The target, a methyltransferase from Bacillales or possibly one domain of it: MARKISLYVDVPAVGQTLNFLVPGSMKVGNIIDLIVKIIHEEFHGIQAKKRGLMLVDTKNKVILNKNFNCLELDIHDGSNLMLM

The starting minibinder, 93 residues long: MSEEEARELQEAFWRLSDRLRRAFPEPGEDEEEDDEPVDLEEFLREVREFKRQLRRLLRRNEGDPGREEFLRRSIRAAELMEDIIRRMIAANQ

Here is the predicted structure of the unmutated complex.
């Protein structure tokens, strides 16, 4: 079973910080898709046909490459990210 | 802050976010070929102006916890955009 990582994702568009438990082997692109699906179900305003949302590491001030997973990017439990 | 103002603010935020994404295109052939280069100094000025607008709105909405929290998150997002843009400018020098 893949080890899971607890992420705190700030979503300014909905004014909330969401907590997600994801496998460390999950690619960032798939994490974004998961968050968008959850937000769409709960908050209808963010799903407007975006040309891609970005997941940003707020500590290191970097946009996370969608093709890498959390383990490859050295993302740990309790990492603070922002979806924008 | 009115509902219309909140909607306009959200639209402005998404325009800036889209512009940041275009400055960091994902690898691949699916990107638009005719994207113009991003003027990073102009972009930084736009983000800074947006941040000033957010701070003025925060002062106007003092005493409204929901609006204050929304505006503070927006300011943090704008600050993060600003930091990223500054790193891009420094990397290009």
């Amino acid at each position: 079973m893949a080890r899971k990582i607890s992420l705190y994702v700030d979503v300014p568009a909905v004014g909330q910080t969401l907590n997600f438990l994801v496998p460390g082997s999950m690619k960032v692109g798939n994490i974004i898709d998961l968050i968008v699906k959850i937000i769409h179900e709960e908050f209808h305003g963010i799903q407007a046909k975006k040309r891609g949302l970005m997941l940003v590491d707020t500590k290191n001030k970097v946009i996370l490459n969608k093709n890498f997973n959390c383990l490859e990017l050295d993302i740990h439990d309790g990492s603070n990210l922002m979806l924008m | 802050m009115s509902e219309e103002e909140a909607r306009e603010l959200q639209e402005a935020f998404w325009r800036l976010s889209d512009r940041l994404r275009r400055a960091f295109p994902e690898p691949g052939e699916d990107e638009e070929e005719d994207d113009e280069p991003v003027d990073l100094e102009e972009f930084l000025r736009e983000v800074r102006e947006f941040k000033r607008q957010l701070r003025r709105l925060l002062r106007r909405n003092e005493g409204d916890p929901g609006r204050e929290e929304f505006l503070r998150r927006s300011i943090r997002a704008a600050e993060l955009m600003e930091d990223i843009i500054r790193r891009m400018i420094a990397a290009n020098q």

The site lay across several target strands and their adjoining loops. Much of it was hydrophobic, including target P12, M54, V56, I63, M82 and M84, with polar groups from D10, T17, K49, K61 and K66. The binder met it with helix 1 (notably F13, W14, L20 and R21), the following loop, and helix 3 (notably R73, A77, L80 and D83). Every structure here was computed, and each outcome reflects a predicted interface score, with no affinity measured. Each mutant was built on the current lead, at first the starting design, and compared with it.

F70Y, in helix 3, scored level with the current lead. The phenylalanine had only grazed target P12 and A13, and the tyrosine grazed P12 alone. The added hydroxyl found no steady partner at this fringe of the interface, and the edit was not kept.

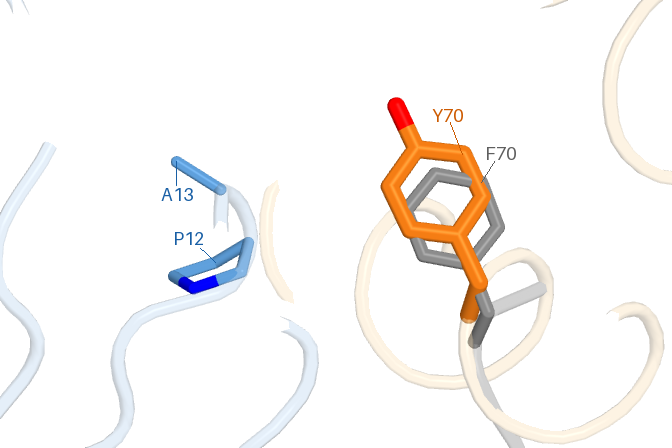
F70Y near target P12 and A13, with the old side chain in gray, the new one in orange and the target's residues in blue. Only one of the repeated predictions is pictured each time, with dashes for its possible hydrogen bonds; the text follows the consensus of the predictions, so the two can differ.

R67A also left the score about where it was. Neither side chain held a steady contact with the target from this helix 3 position, so the arginine's charge and length seemed dispensable. Binder R73 picked up a contact with target P12, to no evident benefit.

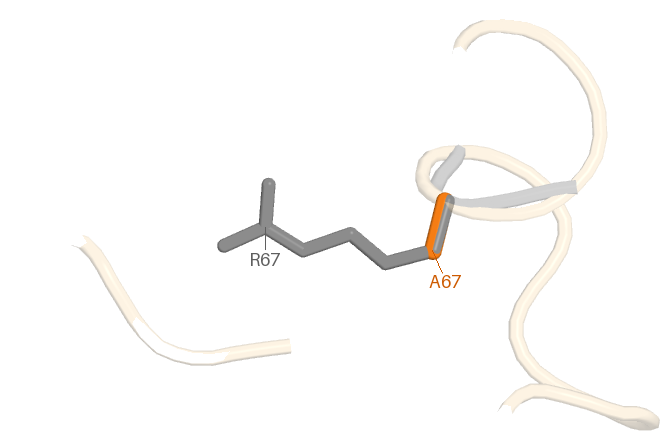
R67A, with no target residue close enough to be drawn.

S17F scored far below the current lead. The serine in helix 1 had lightly brushed target M54 and M84. The phenylalanine packed against M84, but binder F13, a turn away, lost its contacts with both P12 and M84 of the target. The ring probably needed more room than was available and displaced a useful neighbour.

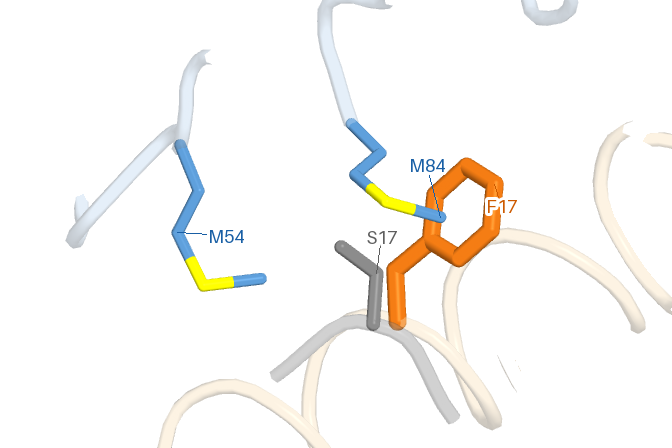
S17F beside target M54 and M84.

With E26W, the score hardly moved. The loop glutamate had rested against target K66, whereas the tryptophan lay on M54 and I63, and binder R87 gained a hydrogen bond to the backbone of target N60. Reaching the hydrophobic patch from the loop brought no net gain, and the glutamate stayed.

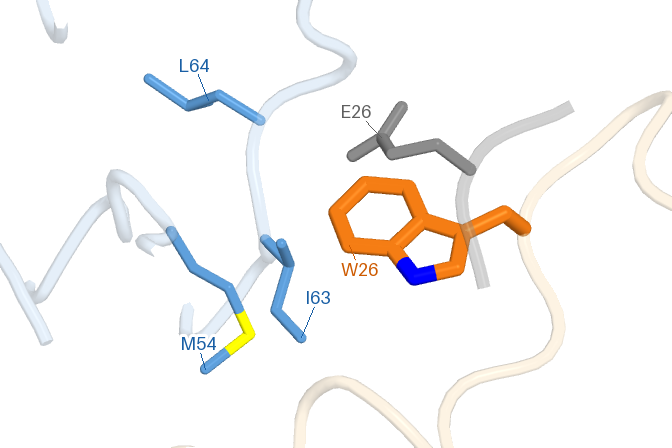
E26W with target M54, I63 and L64, the old binder laid onto the new pose.

L20N and L80Q together fell far below the current lead, and the binder could no longer be placed with confidence. L20 in helix 1 had covered target M54 and I63, while L80 in helix 3 had sat among V56, T58, K61, M82 and M84. Amides are costly to bury without hydrogen-bond partners, which could explain the result, though the blame could not be divided between the edits.

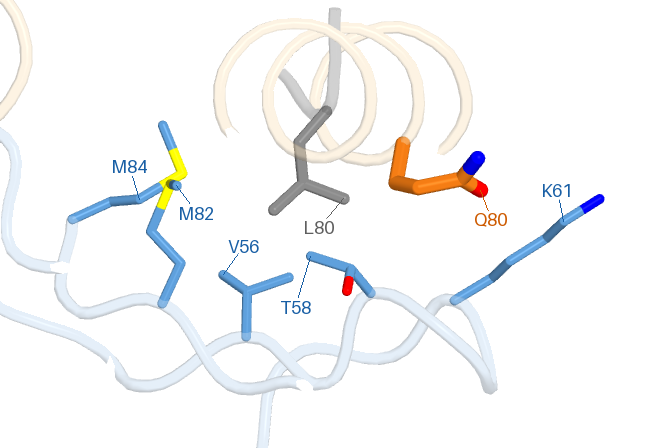
L80Q among target V56, T58, K61, M82 and M84.

The pair S17D and D83S likewise scored far below, with no reliable docked structure. One edit put a carboxylate where the serine had brushed target M54 and M84, and the other removed helix 3's salt bridge to target K61. A charge pressed against methionines was a plausible cause, but this mutant could not separate that from the missing bridge.

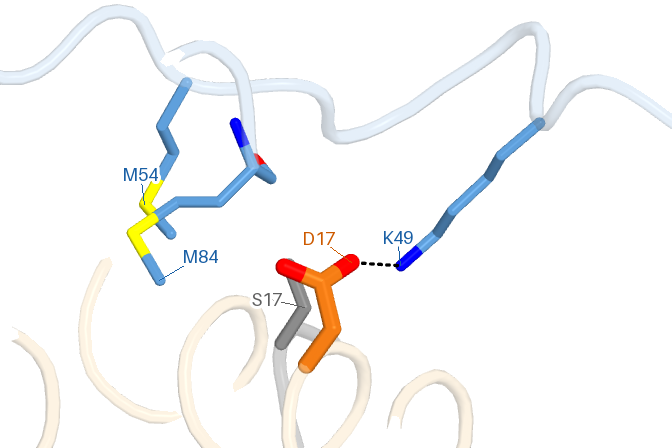
S17D near target K49, M54 and M84.

E26Q with A77P came out about even with the current lead. The glutamine kept the contact with target K66 and added hydrogen bonds to the backbones of L64 and K66. The proline, despite its tendency to disturb helices, packed on target P12 and M82 as the alanine had. Elsewhere, binder W14 lost target A13 and L53, and binder R73 lost its salt bridge to D10. Gains and losses may have cancelled, and neither edit was retained.

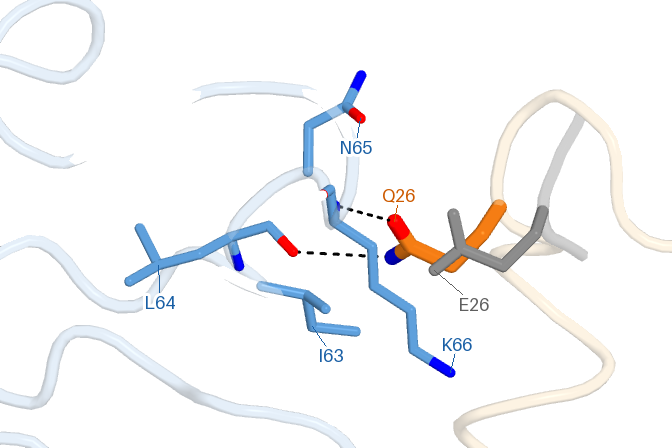
E26Q alongside target I63, L64, N65 and K66.

R21Y combined with F50W scored above the current lead. The tyrosine in helix 1 lay on target G52 and M54, as the arginine had, and a flat ring may suit a glycine and a methionine better than a flexible, charged chain does. Position 50, in helix 2, had no steady target contact before or after, although it could have acted through the binder's fold. Binder R73 also gained target P12, and R87 exchanged packing on target K61 for hydrogen bonds to the backbones of N60 and K61. Neither edit was tested alone, and both were carried forward.

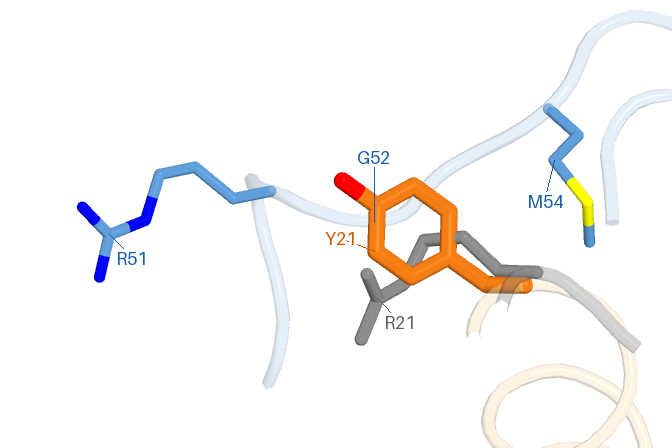
R21Y against target R51, G52 and M54.

R73Y scored above that new lead and replaced it. The arginine in helix 3 had stretched over target D10, P12, G15 and Q16, with a salt bridge to D10 and a hydrogen bond to T17. The tyrosine gave up the salt bridge but covered the same residues, added packing on T17, and hydrogen-bonded to both its side chain and its backbone. A rigid ring with a polar tip apparently fitted this stretch better, and binder R76 still supplied a positive charge for D10.

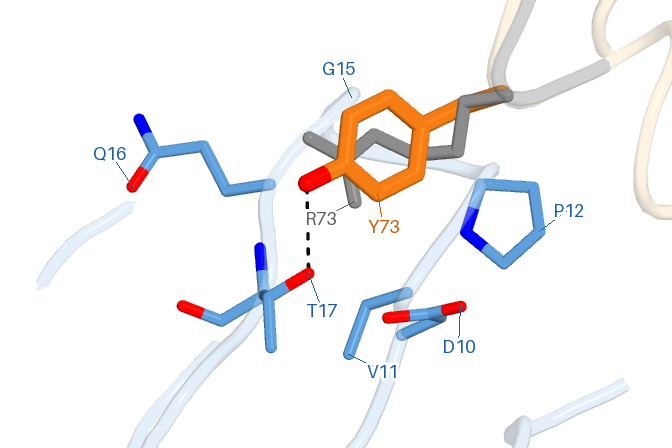
R73Y over target D10, V11, P12, G15, Q16 and T17.

I84V with R87S made no appreciable difference to the score. In helix 3, the isoleucine had only skimmed target V56, K61 and I63, and the valine packed on I63. The serine lost all of the arginine's contacts with target N60 and K61, suggesting that they contributed little, unless the valine compensated. The current lead was unchanged.

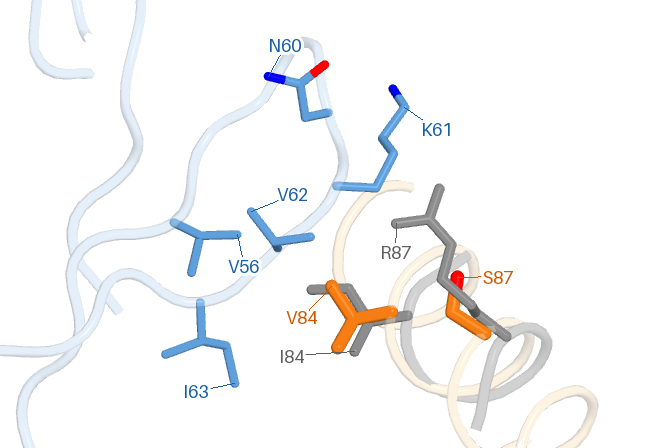
I84V and R87S near target V56, N60, K61, V62 and I63.

Y73F plus R76F scored below the current lead. F73 kept the ring's packing and added target V11, but without a hydroxyl it made no hydrogen bonds to T17. F76 traded the salt bridge with target D10 for packing on T58 and M82. The extra hydrophobic contact evidently did not repay the lost polar interactions, though either edit could have been responsible.

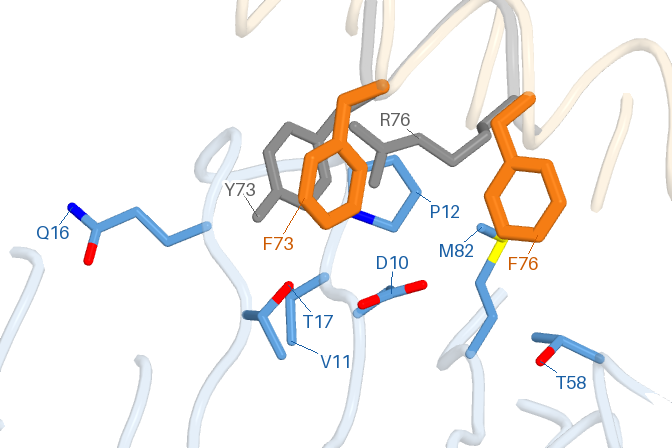
Y73F and R76F with target D10, V11, P12, Q16, T17, T58 and M82.

L20K dropped the score far below that of the current lead. The leucine had packed on target M54 and I63. The lysine kept M54 but left I63, reaching M84 and hydrogen-bonding to the backbones of G52 and M84. Along helix 1, binder Q10 lost its hydrogen bond to target A13, S17 lost one to target K49, and Y21 came off M54. Despite gains elsewhere, including a salt bridge from binder E26 to target K66, accommodating a charge on this hydrophobic patch seemed to unsettle the helix.

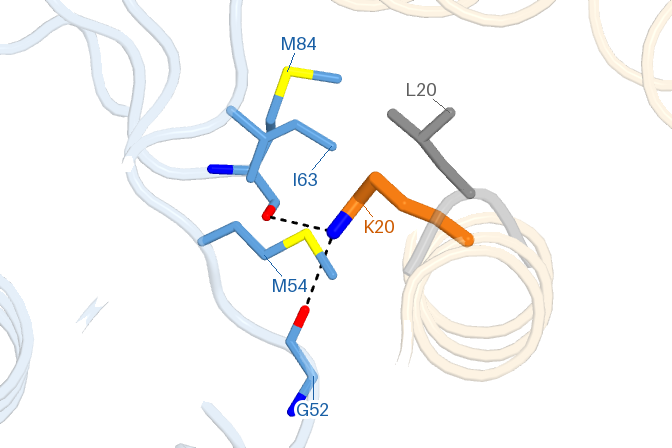
L20K among target G52, M54, I63 and M84.

F13I came in below the current lead. The phenylalanine in helix 1 had spanned target P12 and M84, whereas the isoleucine reached only P12. Hydrophobicity alone was apparently insufficient here, since the shorter, branched side chain could not cover both.

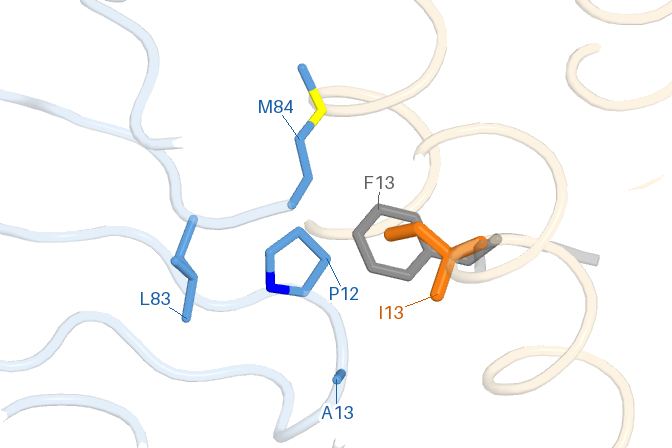
F13I near target P12, A13, L83 and M84.

R87P scored on a par with the current lead and was not adopted. The proline made no steady target contact, so the packing on target K61 and the hydrogen bonds to the N60 and K61 backbones disappeared. This single edit supported what R87S had suggested, that contacts from this end of helix 3 counted for little.

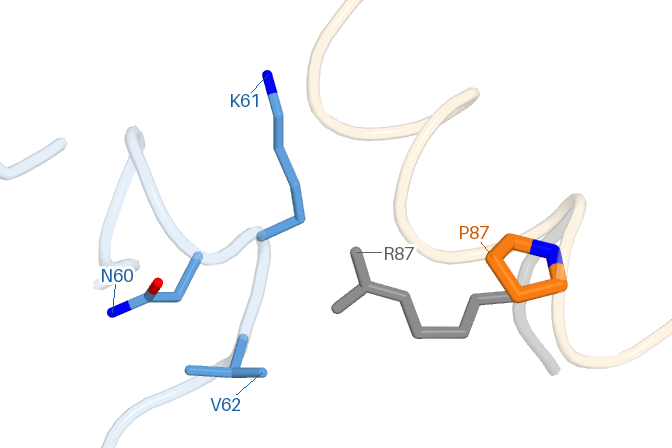
R87P next to target N60, K61 and V62.

E26K and Y73H together roughly matched the current lead, without displacing it. The lysine lost the glutamate's hydrogen bond to the backbone of target K66 and found no other partner. The histidine still covered target D10, P12, G15 and Q16 and kept a hydrogen bond to T17, though it lost the backbone bond and the packing there. A smaller ring able to hydrogen-bond therefore seemed adequate at 73, at least in this pairing.

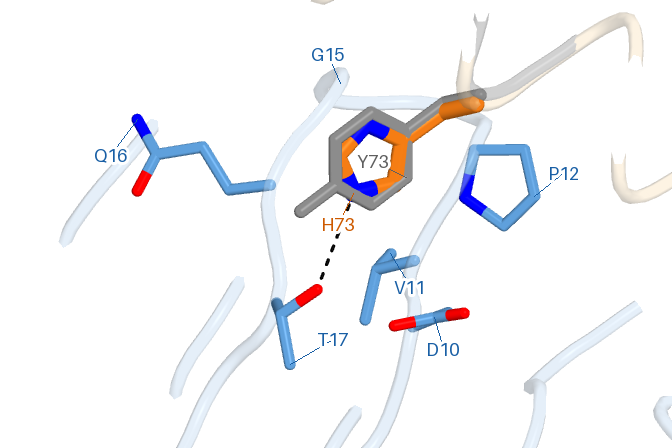
Y73H over target D10, V11, P12, G15, Q16 and T17.

For E29M with D83N, the score was again essentially unchanged. Loop position 29 had no steady target contact in either form. The asparagine still packed on target K61 without the salt bridge, while binder W14 and S17 lost their contacts with target K49. The bridge thus looked expendable, which pointed toward S17D in the earlier pair, although serine at 83 might also have forfeited the packing.

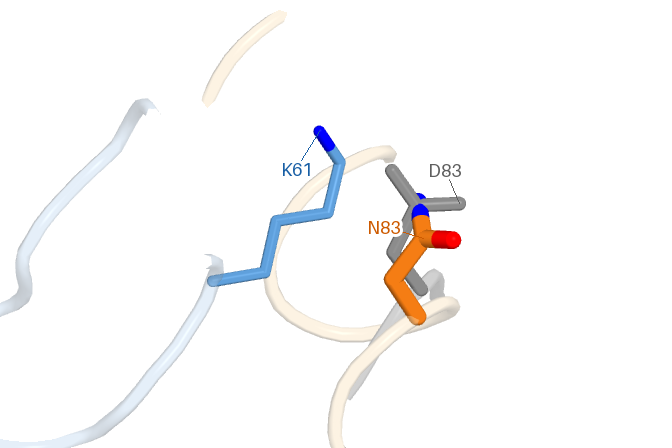
D83N beside target K61.

L20Y scored far below the current lead. The tyrosine touched target M54 and I63, just as the leucine had, but binder L80 lost target M84 and R87 lost its hydrogen bond to the N60 backbone. The larger ring may have pushed helix 3 out of position. Taken with lysine and asparagine, it suggested that position 20 needed both modest size and a nonpolar surface.

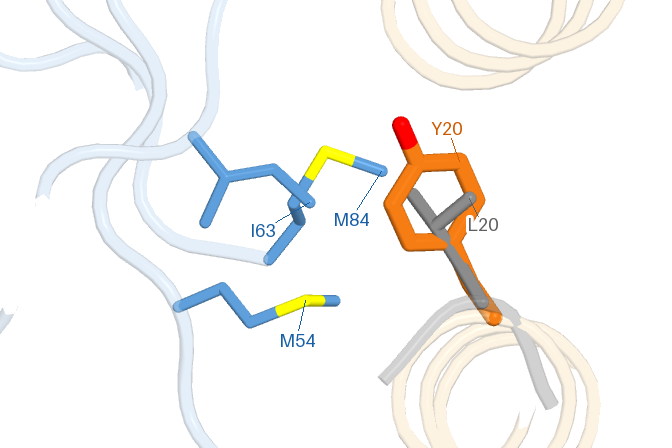
L20Y against target M54, I63 and M84.

S17A with E26K scored about the same as the current lead and was not kept. The alanine preserved the serine's packing on target M84 but lost its hydrogen bond to K49, and the lysine again gave up the bond to the target K66 backbone. Smallness seemed to matter more at 17 than the hydroxyl did.

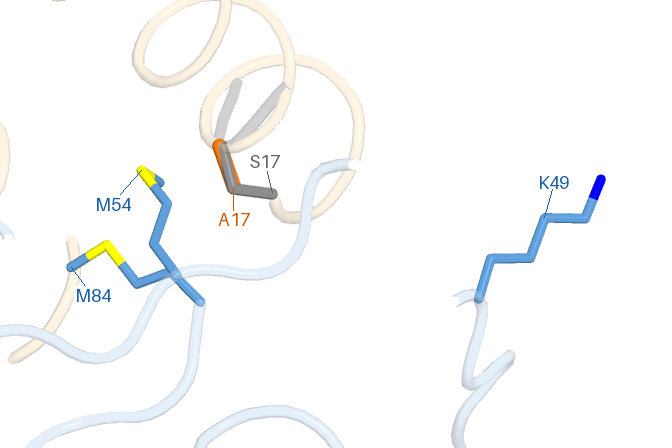
S17A near target K49, M54 and M84.

The best design overall carried R21Y, F50W and R73Y, scored above the starting design, and had a confidently predicted interface.

Its sequence: MSEEEARELQEAFWRLSDRLYRAFPEPGEDEEEDDEPVDLEEFLREVREWKRQLRRLLRRNEGDPGREEFLRYSIRAAELMEDIIRRMIAANQ

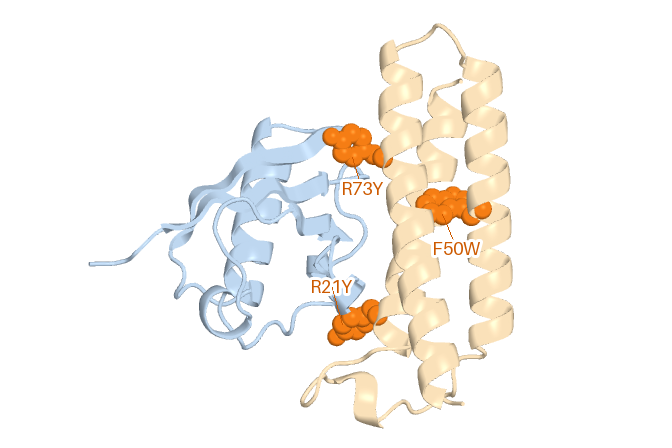
The whole final complex, with the target in pale blue, the binder in pale orange and the side chains that differ from the start as orange spheres.

For this target, the predictions favored a closely fitted hydrophobic centre. They preferred phenylalanine at binder position 13 to span target P12 and M84, a small neutral residue at 17, and leucine at 20 on target M54 and I63. Binder L80 made broad contact around target V56, M82 and M84, though it was changed only alongside L20. W14 and M81 also packed on the target but were never varied.

Around that centre, the predictions favored a ring at binder position 73 that could hydrogen-bond to target T17, with tyrosine beating arginine and histidine appearing comparable to tyrosine. They also supported tyrosine at 21 over target G52 and M54, accompanied by W50, and keeping R76 opposite target D10, though both inferences rested on paired edits. Binder positions 26, 29, 67, 70 and 87 tolerated the substitutions tried, as did 83 and 84 for conservative ones. The changes to avoid, on these predictions, were bulk or charge at 17 and 20, a shorter side chain at 13, polar replacements for the two central leucines together, and stripping the polar groups from both 73 and 76.